Designing a Minibinder Against a Bacteroidales TROVE Domain-Containing Protein

An isoleucine on a loop, flanked by helices rich in arginine, marked the binding site on the target, a TROVE domain-containing protein from Bacteroidales. The binder was a helical miniprotein of 66 residues. Nothing was measured experimentally; all structures and binding effects were computational predictions.

Target sequence: MKNFGSTVSFTRERNADIMRVFRQKLAESQSIRMDDICRQVADSPSSRFWVSAERAAVVISAMEAGRALPCLTKMKQEMFNEIFKRYKQLRLIHPEESLLNLVAVIVNQPAPKFYFTPRTVREFVRRIRKGWYDRAQHSKPNLQNPADSPKNPYGPQ

Starting binder sequence: NDMEDKEKIAEILMELQEVVKTKDTGDKEKNKRSLEKAKKLIKKVDFKKHKEDKKHIEFLLSLIKQ

The two are predicted to dock like this:
Amino acid sequence: MKNFGSTVSFTRERNADIMRVFRQKLAESQSIRMDDICRQVADSPSSRFWVSAERAAVVISAMEAGRALPCLTKMKQEMFNEIFKRYKQLRLIHPEESLLNLVAVIVNQPAPKFYFTPRTVREFVRRIRKGWYDRAQHSKPNLQNPADSPKNPYGPQ
Amino acid sequence: NDMEDKEKIAEILMELQEVVKTKDTGDKEKNKRSLEKAKKLIKKVDFKKHKEDKKHIEFLLSLIKQ
């Protein structure tokens, strides 16, 4: 079975997906404008939905029950709307399968975009190139701080 | 090769744009290191096919010197 989902594996795979597309858009560029490249990455299909099956299952369960979805950004709402649409279609085929199992299948499918802002993409690229995620493996306290940008407690990180 | 040059140009732009952004408010030693890293990378890039990027880099360098 693939997807043995540790937080480290999820982060590594997400970062690899972002850099795959970043390098693709870089290769296609005639002149390099970082804001434009990051926008193109944000609008590109991603290899999967970058959300855990457990988190998505909580949100999809609330949507199915007609409950309000508190504190979701516009990007997160768009992402979960797409996941929910696929969930409804997959439920028709598998009427007795658990919600978590159906959502787990869906979040591992190719997604129509990353659901990150271009600013968030730029920050991911910056941190990946600086080796930030390698250093974080040691639970080392932040230096100056998350000085690269304003704090974003919601990010898909 | 051309892709290697593009990757270096992207890194140069990220370093220089950060220095420009934090020139007056950031850690001066960190900005010195970023600028030196960018200058070393600039020497390794063949700009023959990247003339517009060379202009952009020169503009950013001029802002840092102000």

The binder's first helix lay against the target's Leu26, loop residue Ile32 and Met34, and extended toward Arg122, Arg126 and Arg129. Its third helix met the same loop. Each candidate was made from, and compared with, the best design so far, called the incumbent. All mutations were in the binder.

The first candidate changed Lys6 to His, Glu7 to Trp and His56 to Tyr. Lys6 had hydrogen bonded to the target backbone at Leu26, Ala27 and Ser29, Glu7 had formed a salt bridge with target Arg23, and His56 had hydrogen bonded to target Arg33. Predicted affinity fell sharply, and no reliable binding pose emerged. Histidine probably lacked lysine's reach and tryptophan could not form a salt bridge, but the mutations' effects could not be separated.

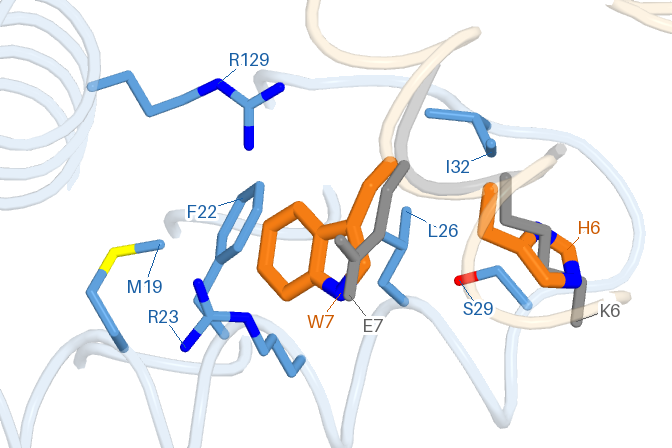
Glu7 to Trp and Lys6 to His near target Arg23, Leu26 and Ser29, with old side chains gray, new ones orange and target residues blue. Dashes in these pictures mark polar contacts in a single prediction; only those that persist from model to model count as bonds in the text.

Asp53 to Phe altered a third-helix residue that had lain against target Ser31 and Ile32, hydrogen bonded to the Ile32 backbone and paired with Arg33. This mutation alone was predicted to be severely damaging, leaving the binder's placement uncertain. The exposed loop backbone apparently needed a polar partner, which a phenyl ring could not supply.

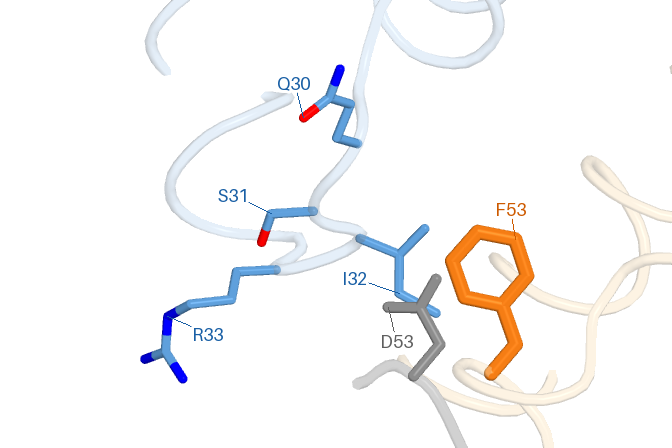
Asp53 to Phe beside target Ser31, Ile32 and Arg33.

Lys6 to Leu, Ile9 to Trp and Met14 to Trp came next. Lys6 had bonded to the target backbone, Ile9 had touched target Ile32, and Met14 had nestled among target Met34, Val125 and Arg126. The modelled interaction got much weaker, with no dependable pose. Leucine's side chain could not hydrogen bond, and the tryptophans may have crowded the interface.

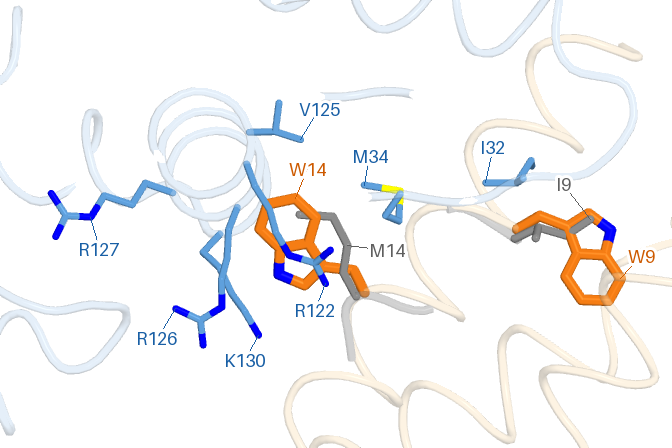
Met14 to Trp and Ile9 to Trp near target Ile32, Met34, Val125 and Arg126.

Met14 to Lys changed only the residue resting on target Met34, Val125 and Arg126. Predicted binding was far weaker. The binder adopted a different pose, in which Lys14 merely grazed target Glu13. Although the two side chains were similar in length, a positive charge probably suited neither the greasy patch nor the arginines around it.

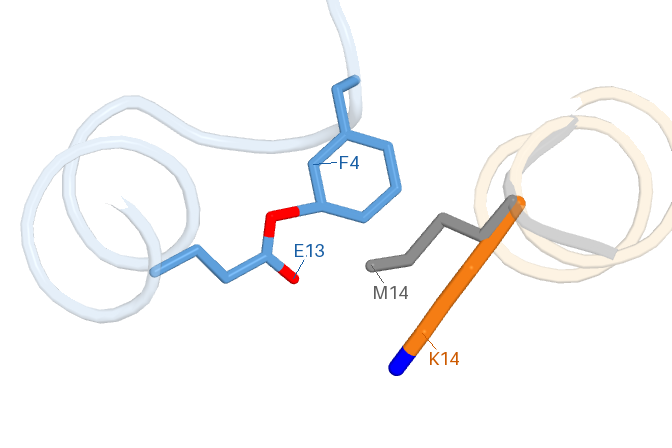
Met14 to Lys with target Phe4 and Glu13.

Another candidate combined Ala10 to Gly, Glu11 to Phe and Asp53 to Ser. The original residues had, respectively, touched target Leu26, paired with Arg129 and bonded to the Ile32 backbone. The combination was expected to hurt greatly, and the complex could not be modelled with confidence. Glycine tends to loosen helices, and the other mutations removed negative charges facing a basic surface; any of these could have contributed.

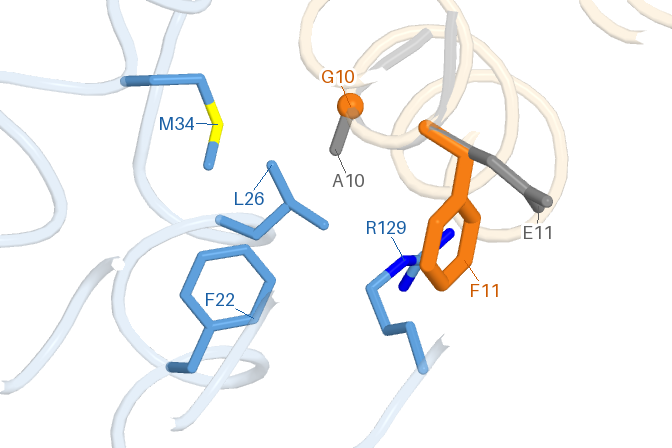
Glu11 to Phe and Ala10 to Gly near target Leu26, Met34 and Arg129.

Ala10 to Gly was also tried with Glu52 to Lys and Asp53 to Arg. Ala10 had rested on target Leu26, Glu52 had brushed Ser31, and Asp53 had held the loop. Predicted affinity fell. In an altered pose, Arg53 lay against target Phe4, while Gly10 and Lys52 found no lasting partners. Reversing the charges near target Arg33 may have disfavored the original arrangement.

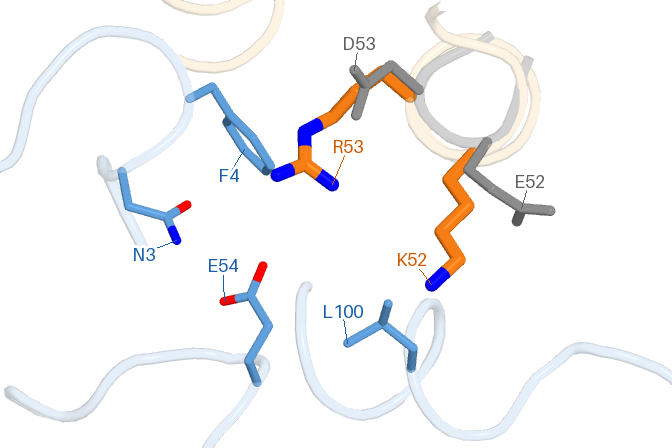
Asp53 to Arg and Glu52 to Lys with target Asn3, Phe4, Glu54 and Leu100.

Glu18 to Asp, Leu35 to Ile and Ser62 to Lys changed one residue in each helix, none of which had made steady contact with the target. The modelled interaction got stronger, and this candidate became the incumbent. Asp18 formed a salt bridge with target Arg122. That arginine gave up its hydrogen bond to binder Gln17 but now touched Met14 and bonded to its backbone. The shorter acid plausibly held Arg122 in a better position, although Ile35 and Lys62, still without target contacts, could have helped indirectly.

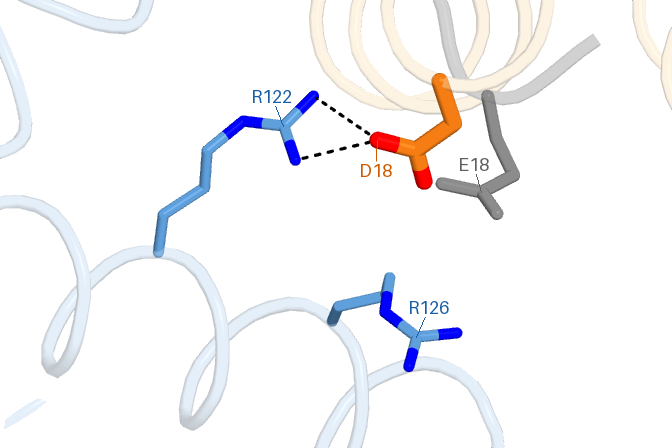
Glu18 to Asp beside target Arg122 and Arg126.

On this new background, a candidate introduced Lys6 to Gln, Lys37 to Leu and Glu52 to Phe. Lys6 had retained its backbone bonds, whereas Lys37 and Glu52 had only skimmed target Lys130 and Ser31. Predicted binding was much weaker, and no trustworthy pose was found. Lys6 was the likeliest cause: glutamine could donate hydrogen bonds but lacked the positive charge that suits carbonyl oxygens at the end of a helix.

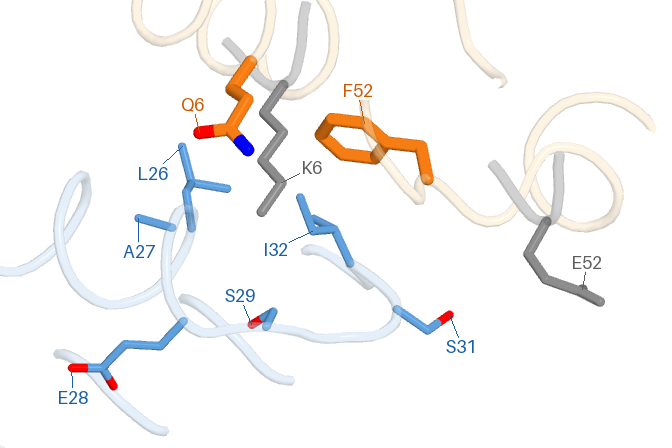
Lys6 to Gln and Glu52 to Phe near target Leu26, Ala27, Ser29 and Ser31.

Met3 to Phe, Ala10 to Asp and Asp18 to Asn were then combined. Met3 had lain across target Arg23, Leu26 and Ala27, Ala10 had touched Leu26, and Asp18 had paired with Arg122. Predicted affinity dropped steeply, without a credible pose. Burying an acid beside Leu26 may have been costly, as may neutralizing position 18 or stiffening the side chain at position 3.

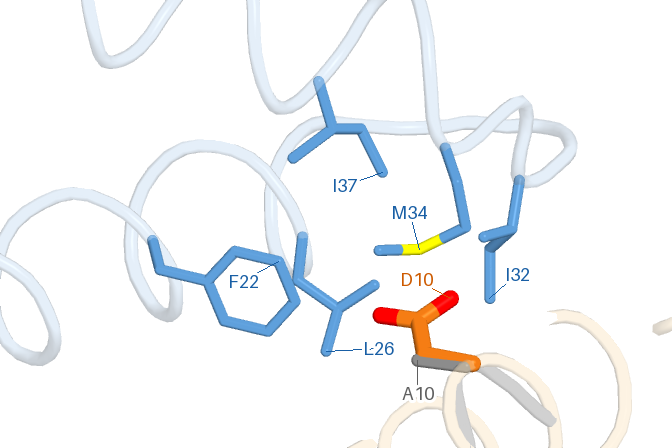
Ala10 to Asp among target Phe22, Leu26, Ile32 and Met34.

Lys6 to Leu, Ile9 to Leu and Asp53 to Arg replaced residues that had all touched target Ile32, with Lys6 and Asp53 also bonding to the target backbone. Together they were predicted to be highly damaging, and the binding geometry was unresolved. Losing both polar anchors seemed a sufficient explanation, so little could be learned about the conservative mutation at position 9.

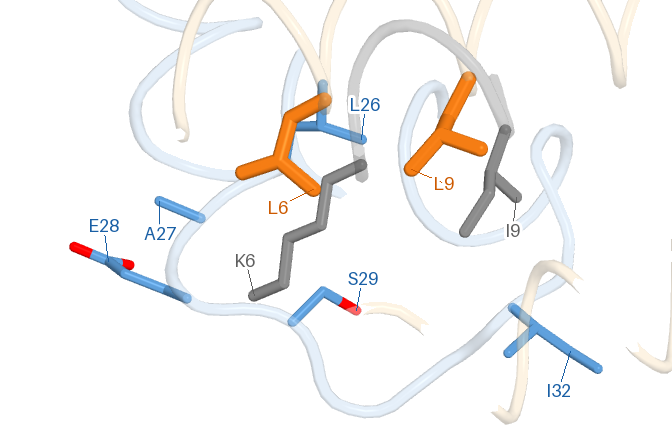
Lys6 to Leu and Ile9 to Leu near target Leu26, Ser29 and Ile32.

A further candidate carried Glu7 to Lys, Ala10 to His and Leu13 to Phe. Glu7 had paired with target Arg23, Ala10 had rested on Leu26, and Leu13 had covered Ile32 and Met34. The modelled interaction got far weaker. The binder moved, with His10 hydrogen bonding to target Glu13 and neither Lys7 nor Phe13 holding a contact. Charge reversal and extra bulk probably disfavored the original site.

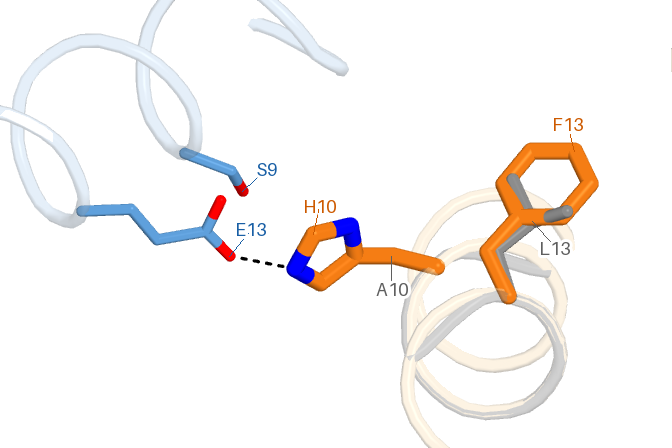
Ala10 to His and Leu13 to Phe with target Ser9 and Glu13.

Glu15 to Asp shortened a side chain that, in the incumbent, only grazed target Lys130. The mutation was predicted to be tolerated, with essentially no change, and the incumbent was retained. Asp15 made no steady contact, suggesting that this peripheral interaction had contributed little.

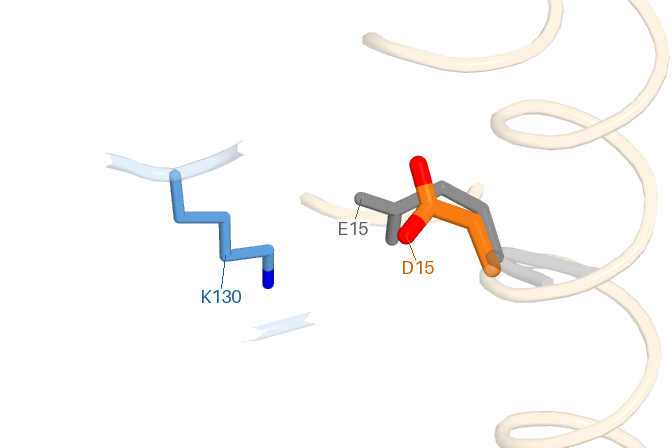
Glu15 to Asp near target Lys130.

Met3 to Leu, Lys6 to His and Leu13 to Arg followed. Met3 had covered target Arg23, Leu26 and Ala27, Lys6 had bonded to the neighboring backbone, and Leu13 had touched Ile32 and Met34. These mutations were expected to hurt badly, and no pose could be assigned with confidence. Besides removing the lysine, the candidate put a charge against hydrophobic residues, a likely second penalty.

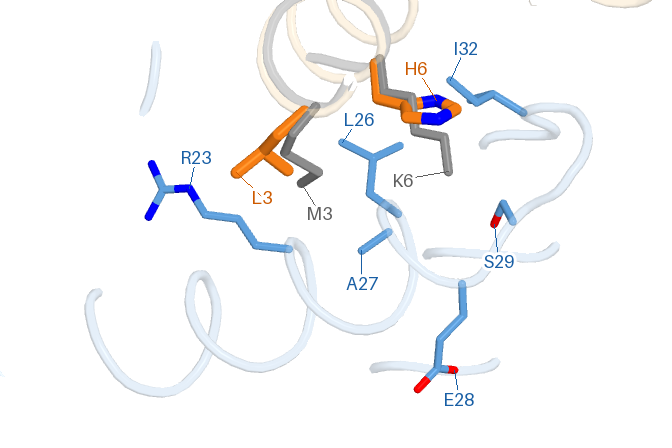
Lys6 to His and Met3 to Leu near target Arg23, Leu26, Ala27 and Ser29.

Glu7 to Lys was next joined by Ile9 to Arg and Lys37 to Met. The old residues had, respectively, paired with target Arg23, rested on Ile32 and brushed Lys130. Predicted binding was weaker. Lys7 only skimmed target Arg23, Leu26 and Trp132, Arg9 scarcely reached Ile32, and Met37 had no partner. New contacts, including a salt bridge from binder Glu15 to target Lys130, apparently could not offset the lost charge pair and looser packing.

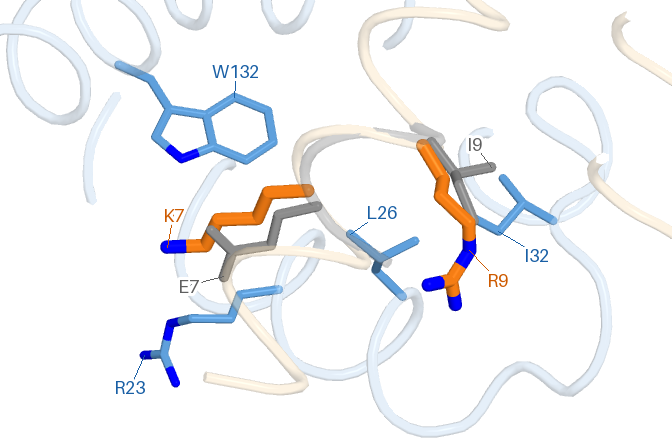
Glu7 to Lys and Ile9 to Arg near target Arg23, Leu26, Ile32 and Trp132.

Ala10 to Ser added a hydroxyl to the small residue facing target Leu26. Predicted affinity rose, and the candidate replaced the incumbent. Ser10 kept the Leu26 contact and hydrogen bonded to target Arg129, which also came to rest against binder Glu11. Serine seemed to gain a polar partner while adding very little bulk.

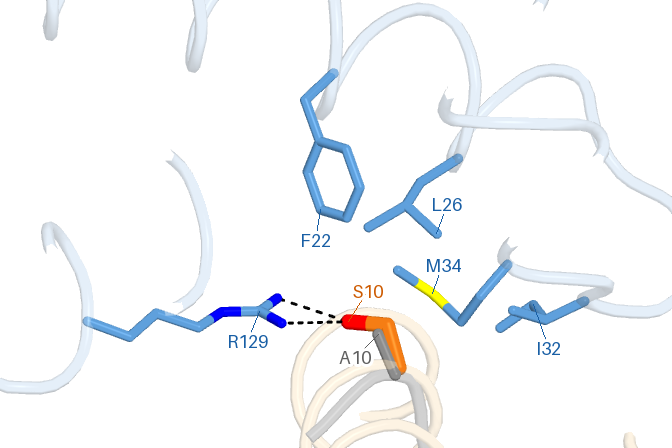
Ala10 to Ser among target Phe22, Leu26, Ile32, Met34 and Arg129.

Ser10 to Phe then replaced the residue that touched target Leu26 and bonded to Arg129. The modelled interaction got weaker, so serine was kept. The ring reached target Phe22, Ile32, Met34, Ile37, Cys38 and Val125, and binder Glu11 gained a salt bridge to Arg129. However, the serine's hydrogen bond disappeared, as did Glu7's packing against Arg23 and its backbone bond to Arg129. Filling the hydrophobic recess apparently did not repay the disturbance around it.

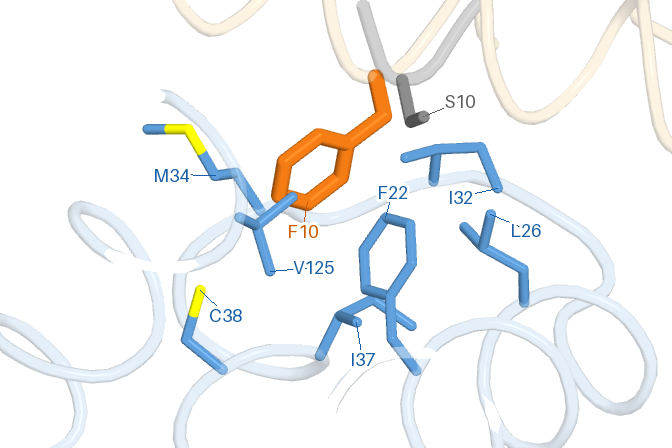
Ser10 to Phe among target Phe22, Leu26, Ile32, Met34, Ile37, Cys38 and Val125.

The best design overall carried Ala10 to Ser, Glu18 to Asp, Leu35 to Ile and Ser62 to Lys. Its predicted binding was far stronger than the starting design's, and its interface was modelled with confidence. In that model, Glu7 paired with both target Arg23 and Arg129, Asp18 paired with Arg122 and Arg126, and Gln17 again bonded to Arg122.

Final binder sequence: NDMEDKEKISEILMELQDVVKTKDTGDKEKNKRSIEKAKKLIKKVDFKKHKEDKKHIEFLLKLIKQ

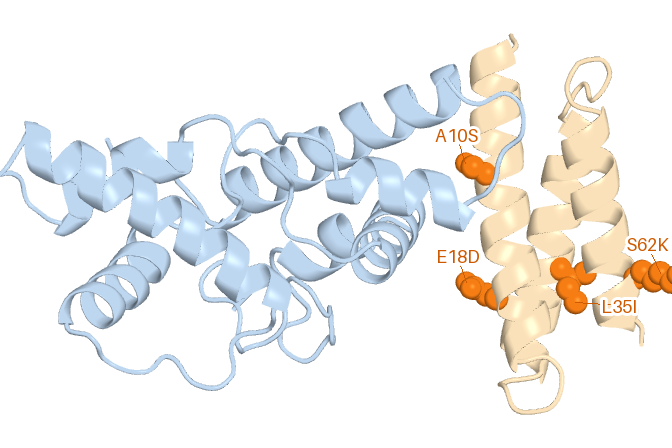
The final complex, with the target pale blue, the binder pale orange and side chains differing from the start shown as orange spheres.

For this target, the predictions favored a hydrophobic binder face of moderate bulk, with Met3, Ile9, Leu13 and Met14 covering target Leu26, Ile32, Met34 and Val125. They favored Lys6 and Asp53 as partners for the target backbone in and beside the loop, His56 against target Arg33, acids at binder positions 7 and 18 facing the target's arginines, and a small hydroxyl-bearing residue at position 10. The evidence was most direct for Ser10, Met14 and Asp53, where single mutations were examined, while position 15 accepted either acid. The changes to avoid, on these predictions, were charges on the hydrophobic face, acid-to-base reversals near the arginines, large rings at positions 10 and 53, and loss of the side chains that bonded to the target's backbone.